# Designing a minibinder against a bacterial HIT domain protein

How can a helical binder grip a surface made largely of loops? This site on a bacterial HIT domain-containing protein mixes exposed aromatic and aliphatic side chains with charges of both signs and accessible backbone groups. A partner has to cover the nonpolar parts while accommodating polar groups that would otherwise bond to water.

Target sequence: MIELPIRDPCDLCVAGREERWKVIDESEHTLTVINPWQFEVGQCCVITRRHVATLLDLSDQECGAIMVSAKRVAEALVKTYRPLGILTFQNNGVFSGQETPHFHFHVVPRQKGSDWGIGPPQLATFDGAGRKRGASHDPGGDAQRRERVQVSAKQLTETANLIRSNLPE

Starting binder, 81 residues: MFLALFAAYRARFAALIARAPDNRDLQRLYRFIIRRQERKARQLEANAEDDDPGFRRASFRRFRSSLRSDFRVLERLVERQ

Predicted complex (target, then binder):
């Protein structure tokens, strides 16, 4: 029914098991990790520990745990960056933009001074009102083109450490 | 190096989607995939000097895997149409 992406091995399973430097927070059912493909500095994902693909595969307990963990990291992001907003989104299937067949819930600080328009990046940047904007315009435009944040491995590690240090008790 | 790998796969993607010229959903998915992968390639190429060699090699393997995976998804869908 929903067409799933393919990833062998699953990058999110690998991150949880083998790339502990990416882990910002953890609970019984979830891990919170830094996203290496950030569109804003500080973009995180809350992922299930279980290798399950979509929202449709979550238990009710996992649904609750995801939102609790998302709140925790959002609080850390607010303390870390004092952003203008927090954007959350999650994709189910390739036609919704899902790239890895492992549930991941994005939590993104909308930074001061960002060139992004308002709203989810997929809608605002590429296919907002059904038409891609030709060029970026003055600050505050709704649809603008934006390259993903270019961050090195060193910068990603520093970002993860900073957010981790600001987790609530 | 990342841009060159993307260019090779772009040609393969183009040949694949040519087999589904009237399938608007697959055409939209193809365009989305190409844009996303091109942006990844540009970001990785721009960061390559700042990353240590081990991290750069791992990034290349992950990018190649990402390209291959997206190709397999689109191929599956083209074959099923």
């Amino acid at each position: 029914m929903i067409e799933l992406p393919i990833r062998d091995p699953c990058d999110l399973c690998v991150a949880g098991r083998e790339e502990r430097w990416k882990v910002i927070d953890e609970s019984e059912h979830t891990l919170t990790v830094i996203n290496p493909w950030q569109f804003e500095v500080g973009q995180c994902c809350v992922i299930t520990r279980r290798h399950v693909a979509t929202l449709l595969d979550l238990s009710d307990q996992e649904c609750g745990a995801i939102m609790v963990s998302a709140k925790r990291v959002a609080e850390a992001l607010v303390k870390t960056y004092r952003p203008l907003g927090i954007l959350t989104f999650q994709n189910n299937g390739v036609f919704s933009g899902q790239e890895t067949p492992h549930f991941h819930f994005h939590v993104v600080p909308r930074q001061k001074g960002s060139d992004w328009g308002i709203g989810p990046p997929q809608l605002a940047t590429f296919d907002g009102a059904g038409r891609k904007r030709g060029a970026s315009h003055d600050p505050g435009g709704d649809a603008q083109r934006r390259e993903r944040v270019q961050v090195s491995a060193k910068q990603l590690t520093e970002t993860a450490n900073l957010i981790r240090s600001n987790l609530p008790e | 190096m990342f841009l060159a790998l993307f260019a090779a796969y772009r040609a393969r993607f183009a040949a694949l989607i040519a087999r589904a010229p009237d399938n608007r959903d697959l055409q939209r998915l193809y365009r989305f995939i190409i844009r996303r992968q091109e942006r990844k390639a540009r970001q990785l190429e721009a960061n390559a000097e700042d990353d240590d060699p081990g991290f750069r090699r791992a990034s290349f393997r992950r990018f190649r895997s990402s390209l291959r995976s997206d190709f397999r998804v689109l191929e599956r869908l083209v074959e099923r149409q």

All structures here are computed, and each outcome comes from comparing predicted interfaces rather than from measurement. Every substitution is made in the binder, and each mutant is compared with the current lead, initially the starting design.

## 1. Position 76

Changing Arg76 to His in helix 3 reduces predicted binding. Arginine forms a salt bridge with target Glu3 and a hydrogen bond to the backbone of target Leu4. Histidine, shorter and mostly neutral, only grazes Glu3, and the binder's Arg72 also loses its salt bridge to target Asp8. Reach and charge probably matter here.

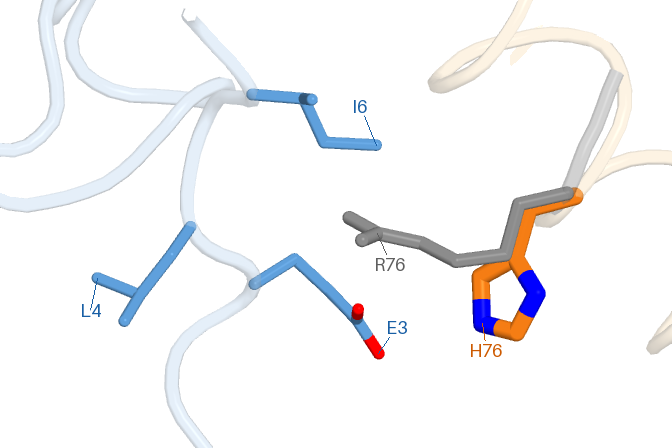
Arg76 to His near Glu3, Leu4 and Ile6, with the old side chain gray, the new one orange and target residues blue. The close-ups each come from a single predicted structure, whose polar contacts are dashed; the discussion ignores those that don't recur across predictions.

## 2. Position 72

With Arg72 to Lys in helix 3, predicted binding is unchanged. Arginine lies against target Ile6 and pairs with target Asp8, whereas lysine merely brushes Ile6. That salt bridge appears dispensable.

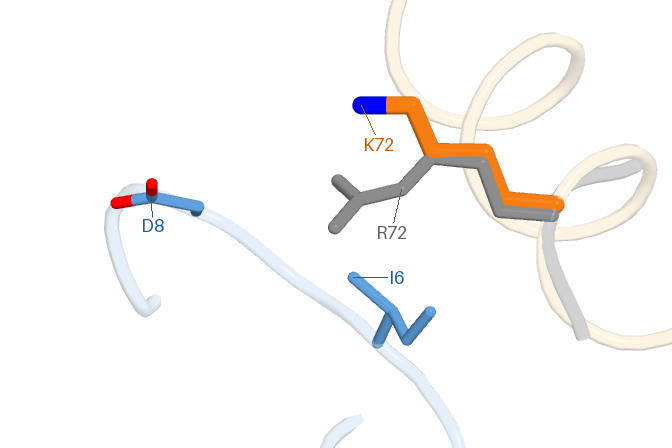
Arg72 to Lys, with target Ile6 and Asp8.

## 3. Positions 25 and 66

Asp25 to Glu in helix 2, together with Ser66 to Lys in helix 3, leaves predicted affinity about the same. Position 25 loosens its contact with target Phe95. Lys66 replaces serine's hydrogen bond to target Glu99 with a salt bridge, but presses against the like-charged target Arg7, which gains hydrogen bonds from binder Arg62 and Ser65. Gains and costs may cancel.

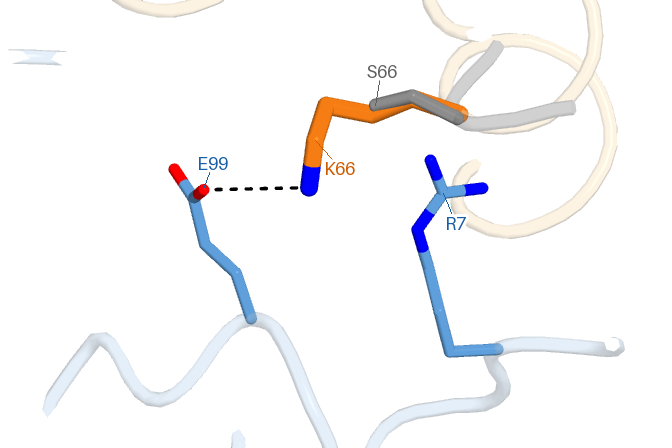
Ser66 to Lys, with target Arg7 and Glu99.

## 4. Position 77

Leu77 to Arg in helix 3 is predicted to destabilize the complex severely. Leucine rests against target Glu3 and Phe95; with arginine, the binder cannot be placed reliably. A long, charged side chain plausibly fits poorly beside the phenyl ring, even with a glutamate nearby.

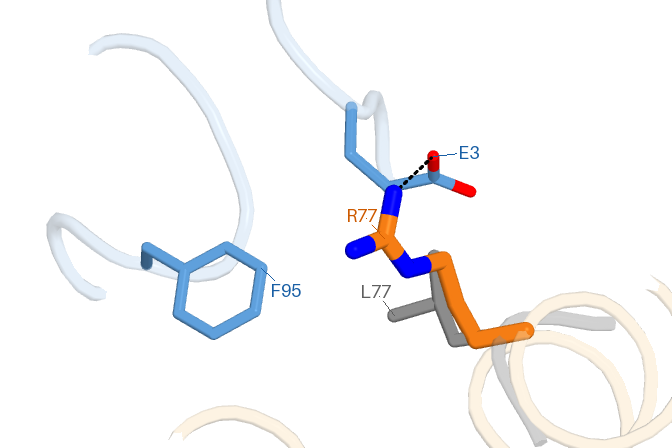
Leu77 to Arg, with target Glu3 and Phe95.

## 5. Position 43

Replacing Gln43 with Gly in helix 2 leaves predicted binding unchanged. Glutamine's contact with target Trp37 disappears, while binder Arg42 gains a salt bridge to target Glu147. Either the lost contact is worth little or the new one compensates.

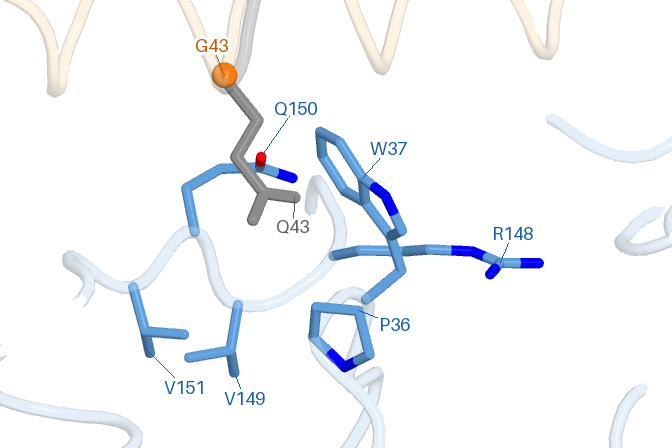
Gln43 to Gly, with target Pro36, Trp37 and Arg148 through Val151.

## 6. Positions 32 and 36

When Phe32 to Asn is combined with Arg36 to Tyr in helix 2, predicted affinity decreases sharply. In the current lead, Phe32 covers target Gly97, while Arg36 hydrogen-bonds to that glycine's backbone and pairs with target Glu99. The mutant has no dependable modelled pose. Nonpolar cover and a complementary charge vanish together, so neither loss can be singled out.

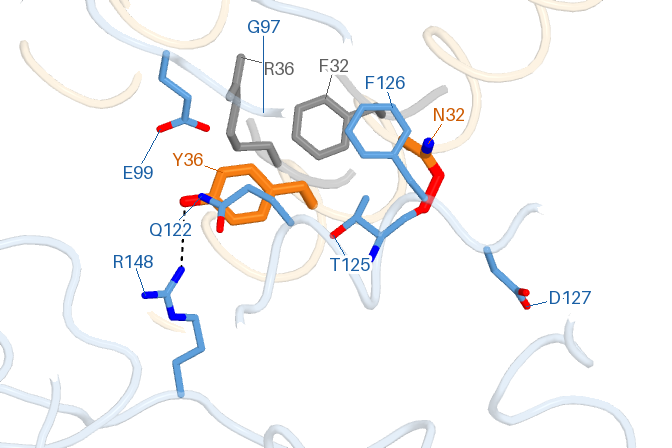
Phe32 to Asn and Arg36 to Tyr, with target residues including Gly97, Glu99 and Phe126.

## 7. Positions 50 and 77

The mutant carrying Asp50 to Gln and Leu77 to Arg is far inferior by the score. Asp50, in a loop, only skims target Ser152, whereas Leu77 sits against target Glu3 and Phe95. Placement is again uncertain. Arg77 alone has a similar effect, so it probably suffices to explain this result.

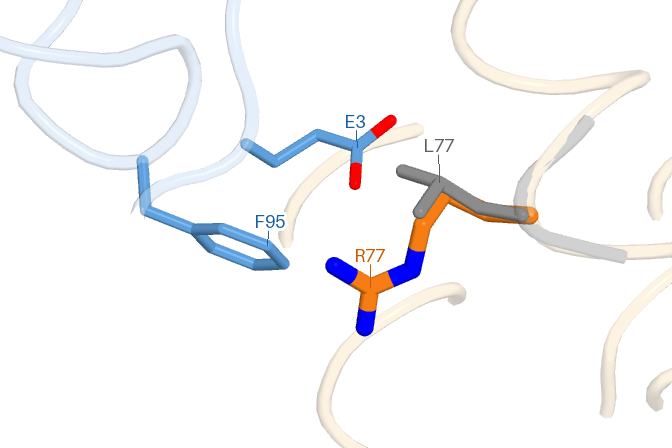
Leu77 to Arg beside target Glu3 and Phe95.

## 8. Positions 25 and 77

Asp25 to Leu with Leu77 to Phe greatly reduces predicted binding. Both original side chains touch target Phe95, and the mutant yields no trustworthy arrangement of the complex. Extra nonpolar surface might seem suited to an aromatic partner, but shape matters too. Crowding is possible, though this pair cannot assign the cause.

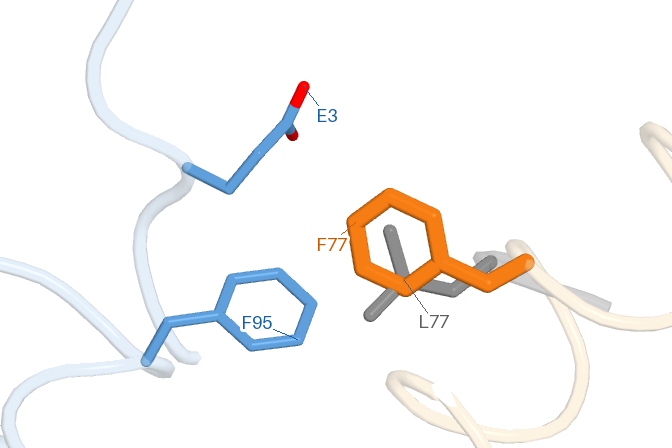
Leu77 to Phe, with target Glu3 and Phe95.

## 9. Position 69

Ser69 to Gly in helix 3 is predicted to stabilize the complex greatly. Serine contacts target Ile6 and hydrogen-bonds to its backbone; glycine only lightly meets Ile6 and Arg7. Binder Arg62 now rests against target Asp11, and binder Ser66 against Arg7. Meanwhile, binder Arg72 loses its salt bridge to target Asp8, and Arg76 its hydrogen bond to target Leu4.

Glycine usually costs helix stability, but removing the side chain may let this helix settle better against the target loop. This mutant becomes the current lead.

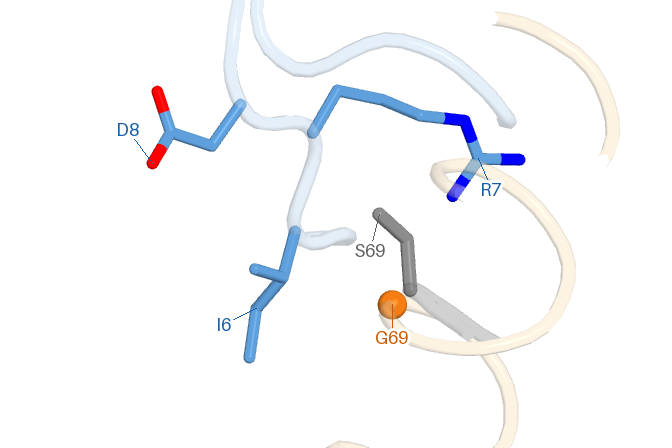
Ser69 to Gly, with target Ile6, Arg7 and Asp8.

## 10. Position 51

Asp51 to Gln, in the loop between helices 2 and 3, has little effect on predicted affinity. Aspartate grazes target Ser152 and Ala153, while the longer glutamine lies against target Val151 and Ser152. Fuller contact at this edge brings no evident benefit.

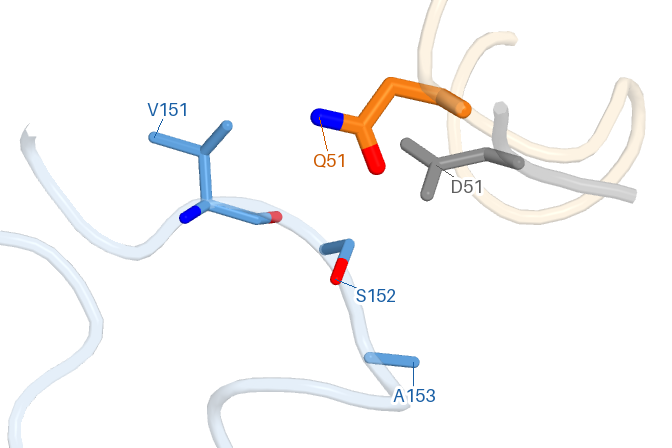
Asp51 to Gln, with target Val151, Ser152 and Ala153.

## 11. Positions 43 and 44

Gln43 to Arg plus Leu44 to Phe, both in helix 2, is about equal by the score. Both positions contact target Trp37 before and after. Arg43 also reaches target Gln150 and hydrogen-bonds to the backbones of target Pro36 and Val149. Such bonds may do little more than replace bonds to water.

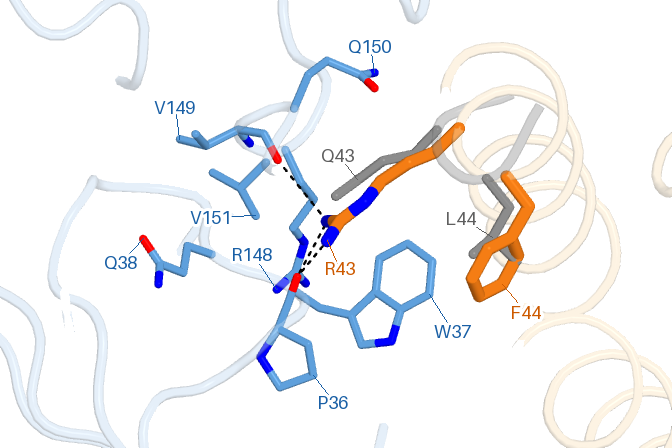
Gln43 to Arg and Leu44 to Phe, with target residues including Pro36, Trp37, Val149 and Gln150.

## 12. Positions 43 and 47

Predicted binding is unchanged by Gln43 to Asn with Asn47 to Leu in helix 2. Asn43 keeps the contact with target Trp37 and adds target Val149. Leu47 cannot make asparagine's hydrogen bond to the backbone of target Val151 and only skims that loop. The bond seems nonessential in this combination.

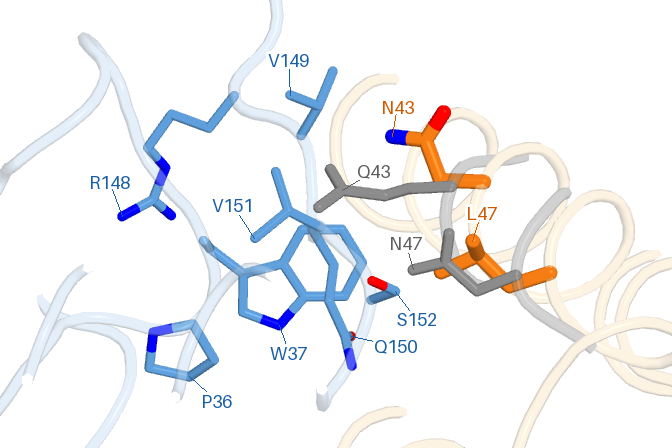
Gln43 to Asn and Asn47 to Leu, with target Pro36, Trp37 and Arg148 through Ser152.

## 13. Positions 39 and 62

With Arg39 to Leu in helix 2 and Arg62 to Leu in helix 3, predicted affinity increases. Position 39 stays peripheral, brushing target Arg148 instead of Glu147. Leu62 retains contact with target Asp11 but gives up the salt bridge to target Glu19. Binder Phe32 gains contact with target Glu99, and Asn47 with target Ser152. Binder Arg36 loses its hydrogen bond to target Gly97 but also moves clear of target Arg7.

Less positive charge near the target's arginines may help, although neither substitution can be credited alone. Both join Gly69 in the current lead.

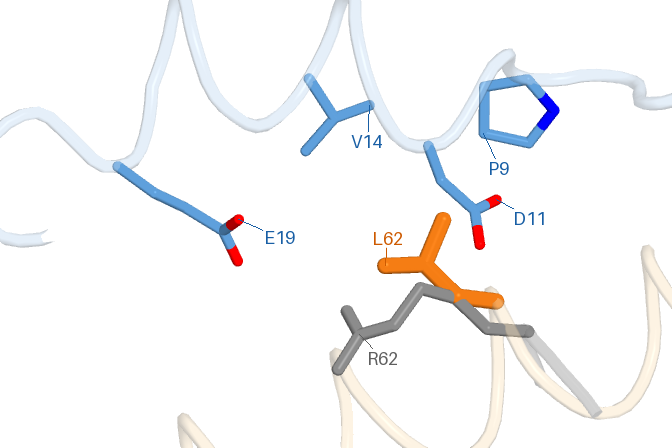
Arg62 to Leu, with target Pro9, Asp11, Val14 and Glu19.

## 14. Positions 39 and 43

Leu39 to Arg together with Gln43 to His reduces predicted binding. Arg39 trades a marginal contact with target Arg148 for equally faint ones along the same loop. His43 still meets target Trp37, but hydrogen-bonds to target Gln150 instead of the Pro36 backbone. The contacts just gained by binder Phe32 and Asn47 disappear, and binder Arg36 again approaches target Arg7. Either substitution could be responsible.

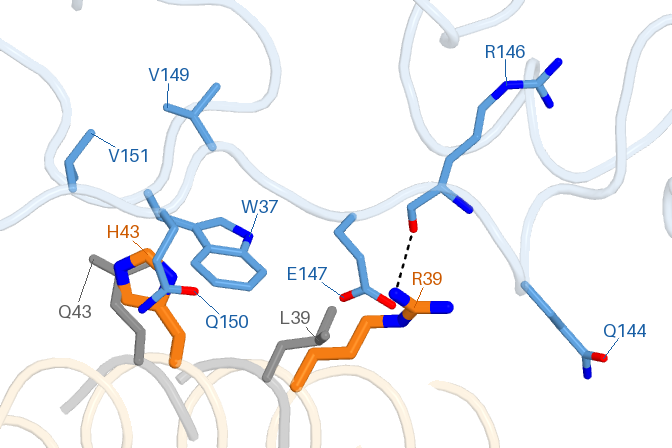
Leu39 to Arg and Gln43 to His, with target residues including Trp37, Gln144, Arg146 and Gln150.

## 15. Position 25

On its own, Asp25 to Leu leaves predicted binding unchanged. Leucine sits more fully against target Phe95, while binder Arg61 gains a salt bridge to target Glu18 and Ser65 a hydrogen bond to the target Pro9 backbone. This tolerance points toward Phe77 as the problem in mutant 8, although the backgrounds differ.

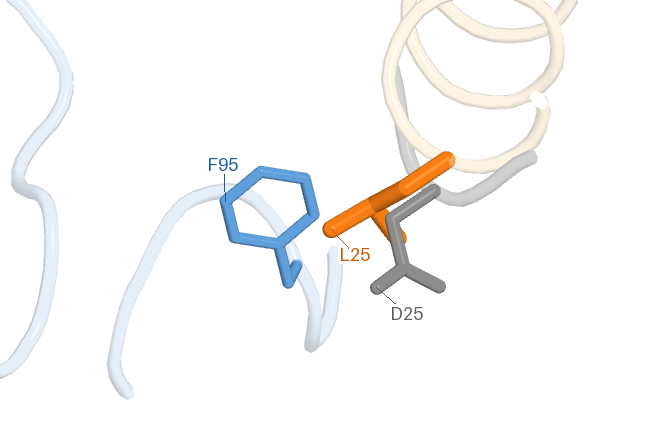
Asp25 to Leu, with target Phe95.

## 16. Positions 43 and 80

Combining Gln43 to His with Arg80 to Lys in helix 3 is predicted to destabilize the complex. Lys80 preserves the salt bridge to target Glu3. His43 stays against target Trp37 and hydrogen-bonds to target Gln150 and Val151, abandoning Pro36. Histidine is shared with mutant 14 and is therefore suspect, but it is never tested alone. Losing the Pro36 bond is an incomplete explanation, since Asn43 is tolerated without it.

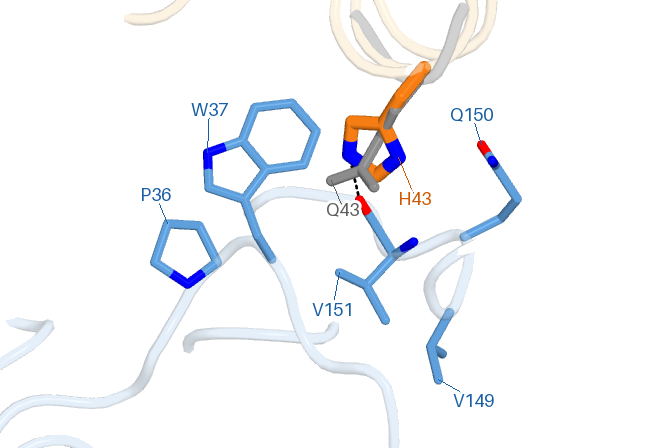
Gln43 to His, with target Pro36, Trp37 and Val149 through Val151.

## 17. Position 35

Arg35 to Gly in helix 2 makes no appreciable difference to predicted affinity. Neither residue engages the target consistently, so there is apparently little to lose at the interface.

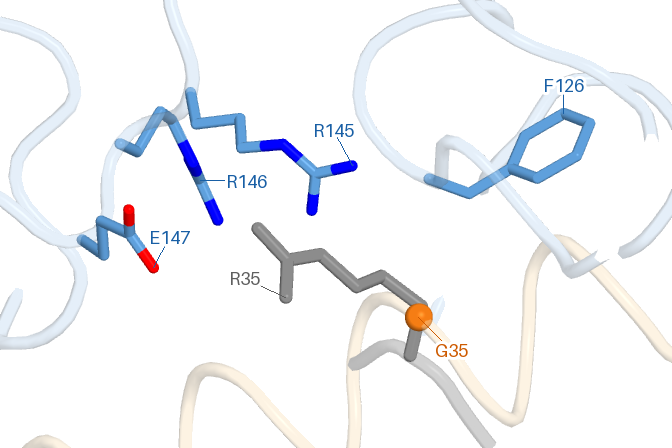
Arg35 to Gly, with target Phe126 and Arg145 through Glu147.

## 18. Position 76

After Arg76 to Lys, predicted binding is unchanged. Lysine keeps the salt bridge to target Glu3, and binder Gln43 gains a hydrogen bond to the target Val151 backbone. Set beside the histidine mutant, this suggests that a long, positive side chain is the requirement.

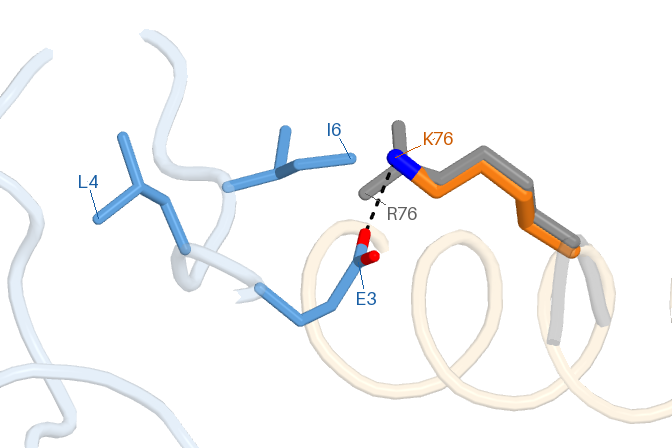
Arg76 to Lys, with target Glu3, Leu4 and Ile6.

## What the target wants

The best design is mutant 13, carrying Ser69 to Gly, Arg39 to Leu and Arg62 to Leu. It is far superior to the start by the score, and its interface is predicted with confidence.

Final sequence: MFLALFAAYRARFAALIARAPDNRDLQRLYRFIIRRQELKARQLEANAEDDDPGFRRASFRLFRSSLRGDFRVLERLVERQ

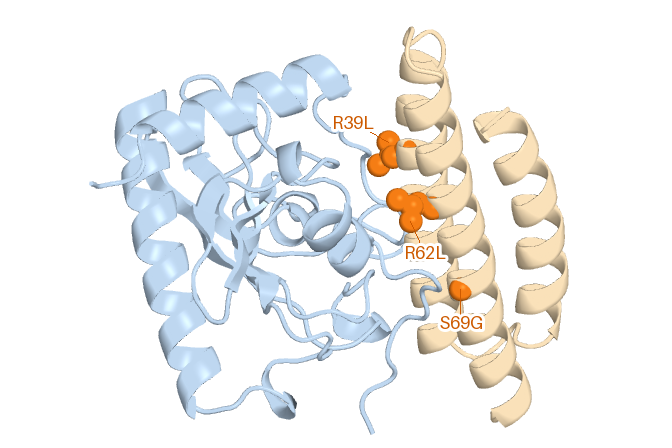
The final complex, with the target pale blue, the binder pale orange and side chains that differ from the start as orange spheres.

The predictions favor aliphatic side chains around target Val94 and Phe95, supplied by binder Leu26, Leu29, Val73 and Leu77. Of these, only position 77 is varied, and leucine is its preferred occupant. Binder Leu44 and Phe55 cover target Trp37 and Trp21, respectively, and Phe32 covers target Gly97.

Charges complement this nonpolar framework. Binder Arg36 and Lys40 pair with target Glu99, Asp70 with target Arg7, and Arg76 and Arg80 with target Glu3. Arginine or lysine suits position 76. The predictions also favor glycine at 69, facing target Ile6 and Arg7, and leucines at 39 and 62 taken together.

They argue against arginine, and probably phenylalanine, at 77, against histidine at 76 and possibly 43, and against replacing Phe32 and Arg36 together with asparagine and tyrosine. Extra contacts at the edges offer little predicted gain, so the priority appears to be a close fit along the target loop while keeping the nonpolar and charged anchors intact.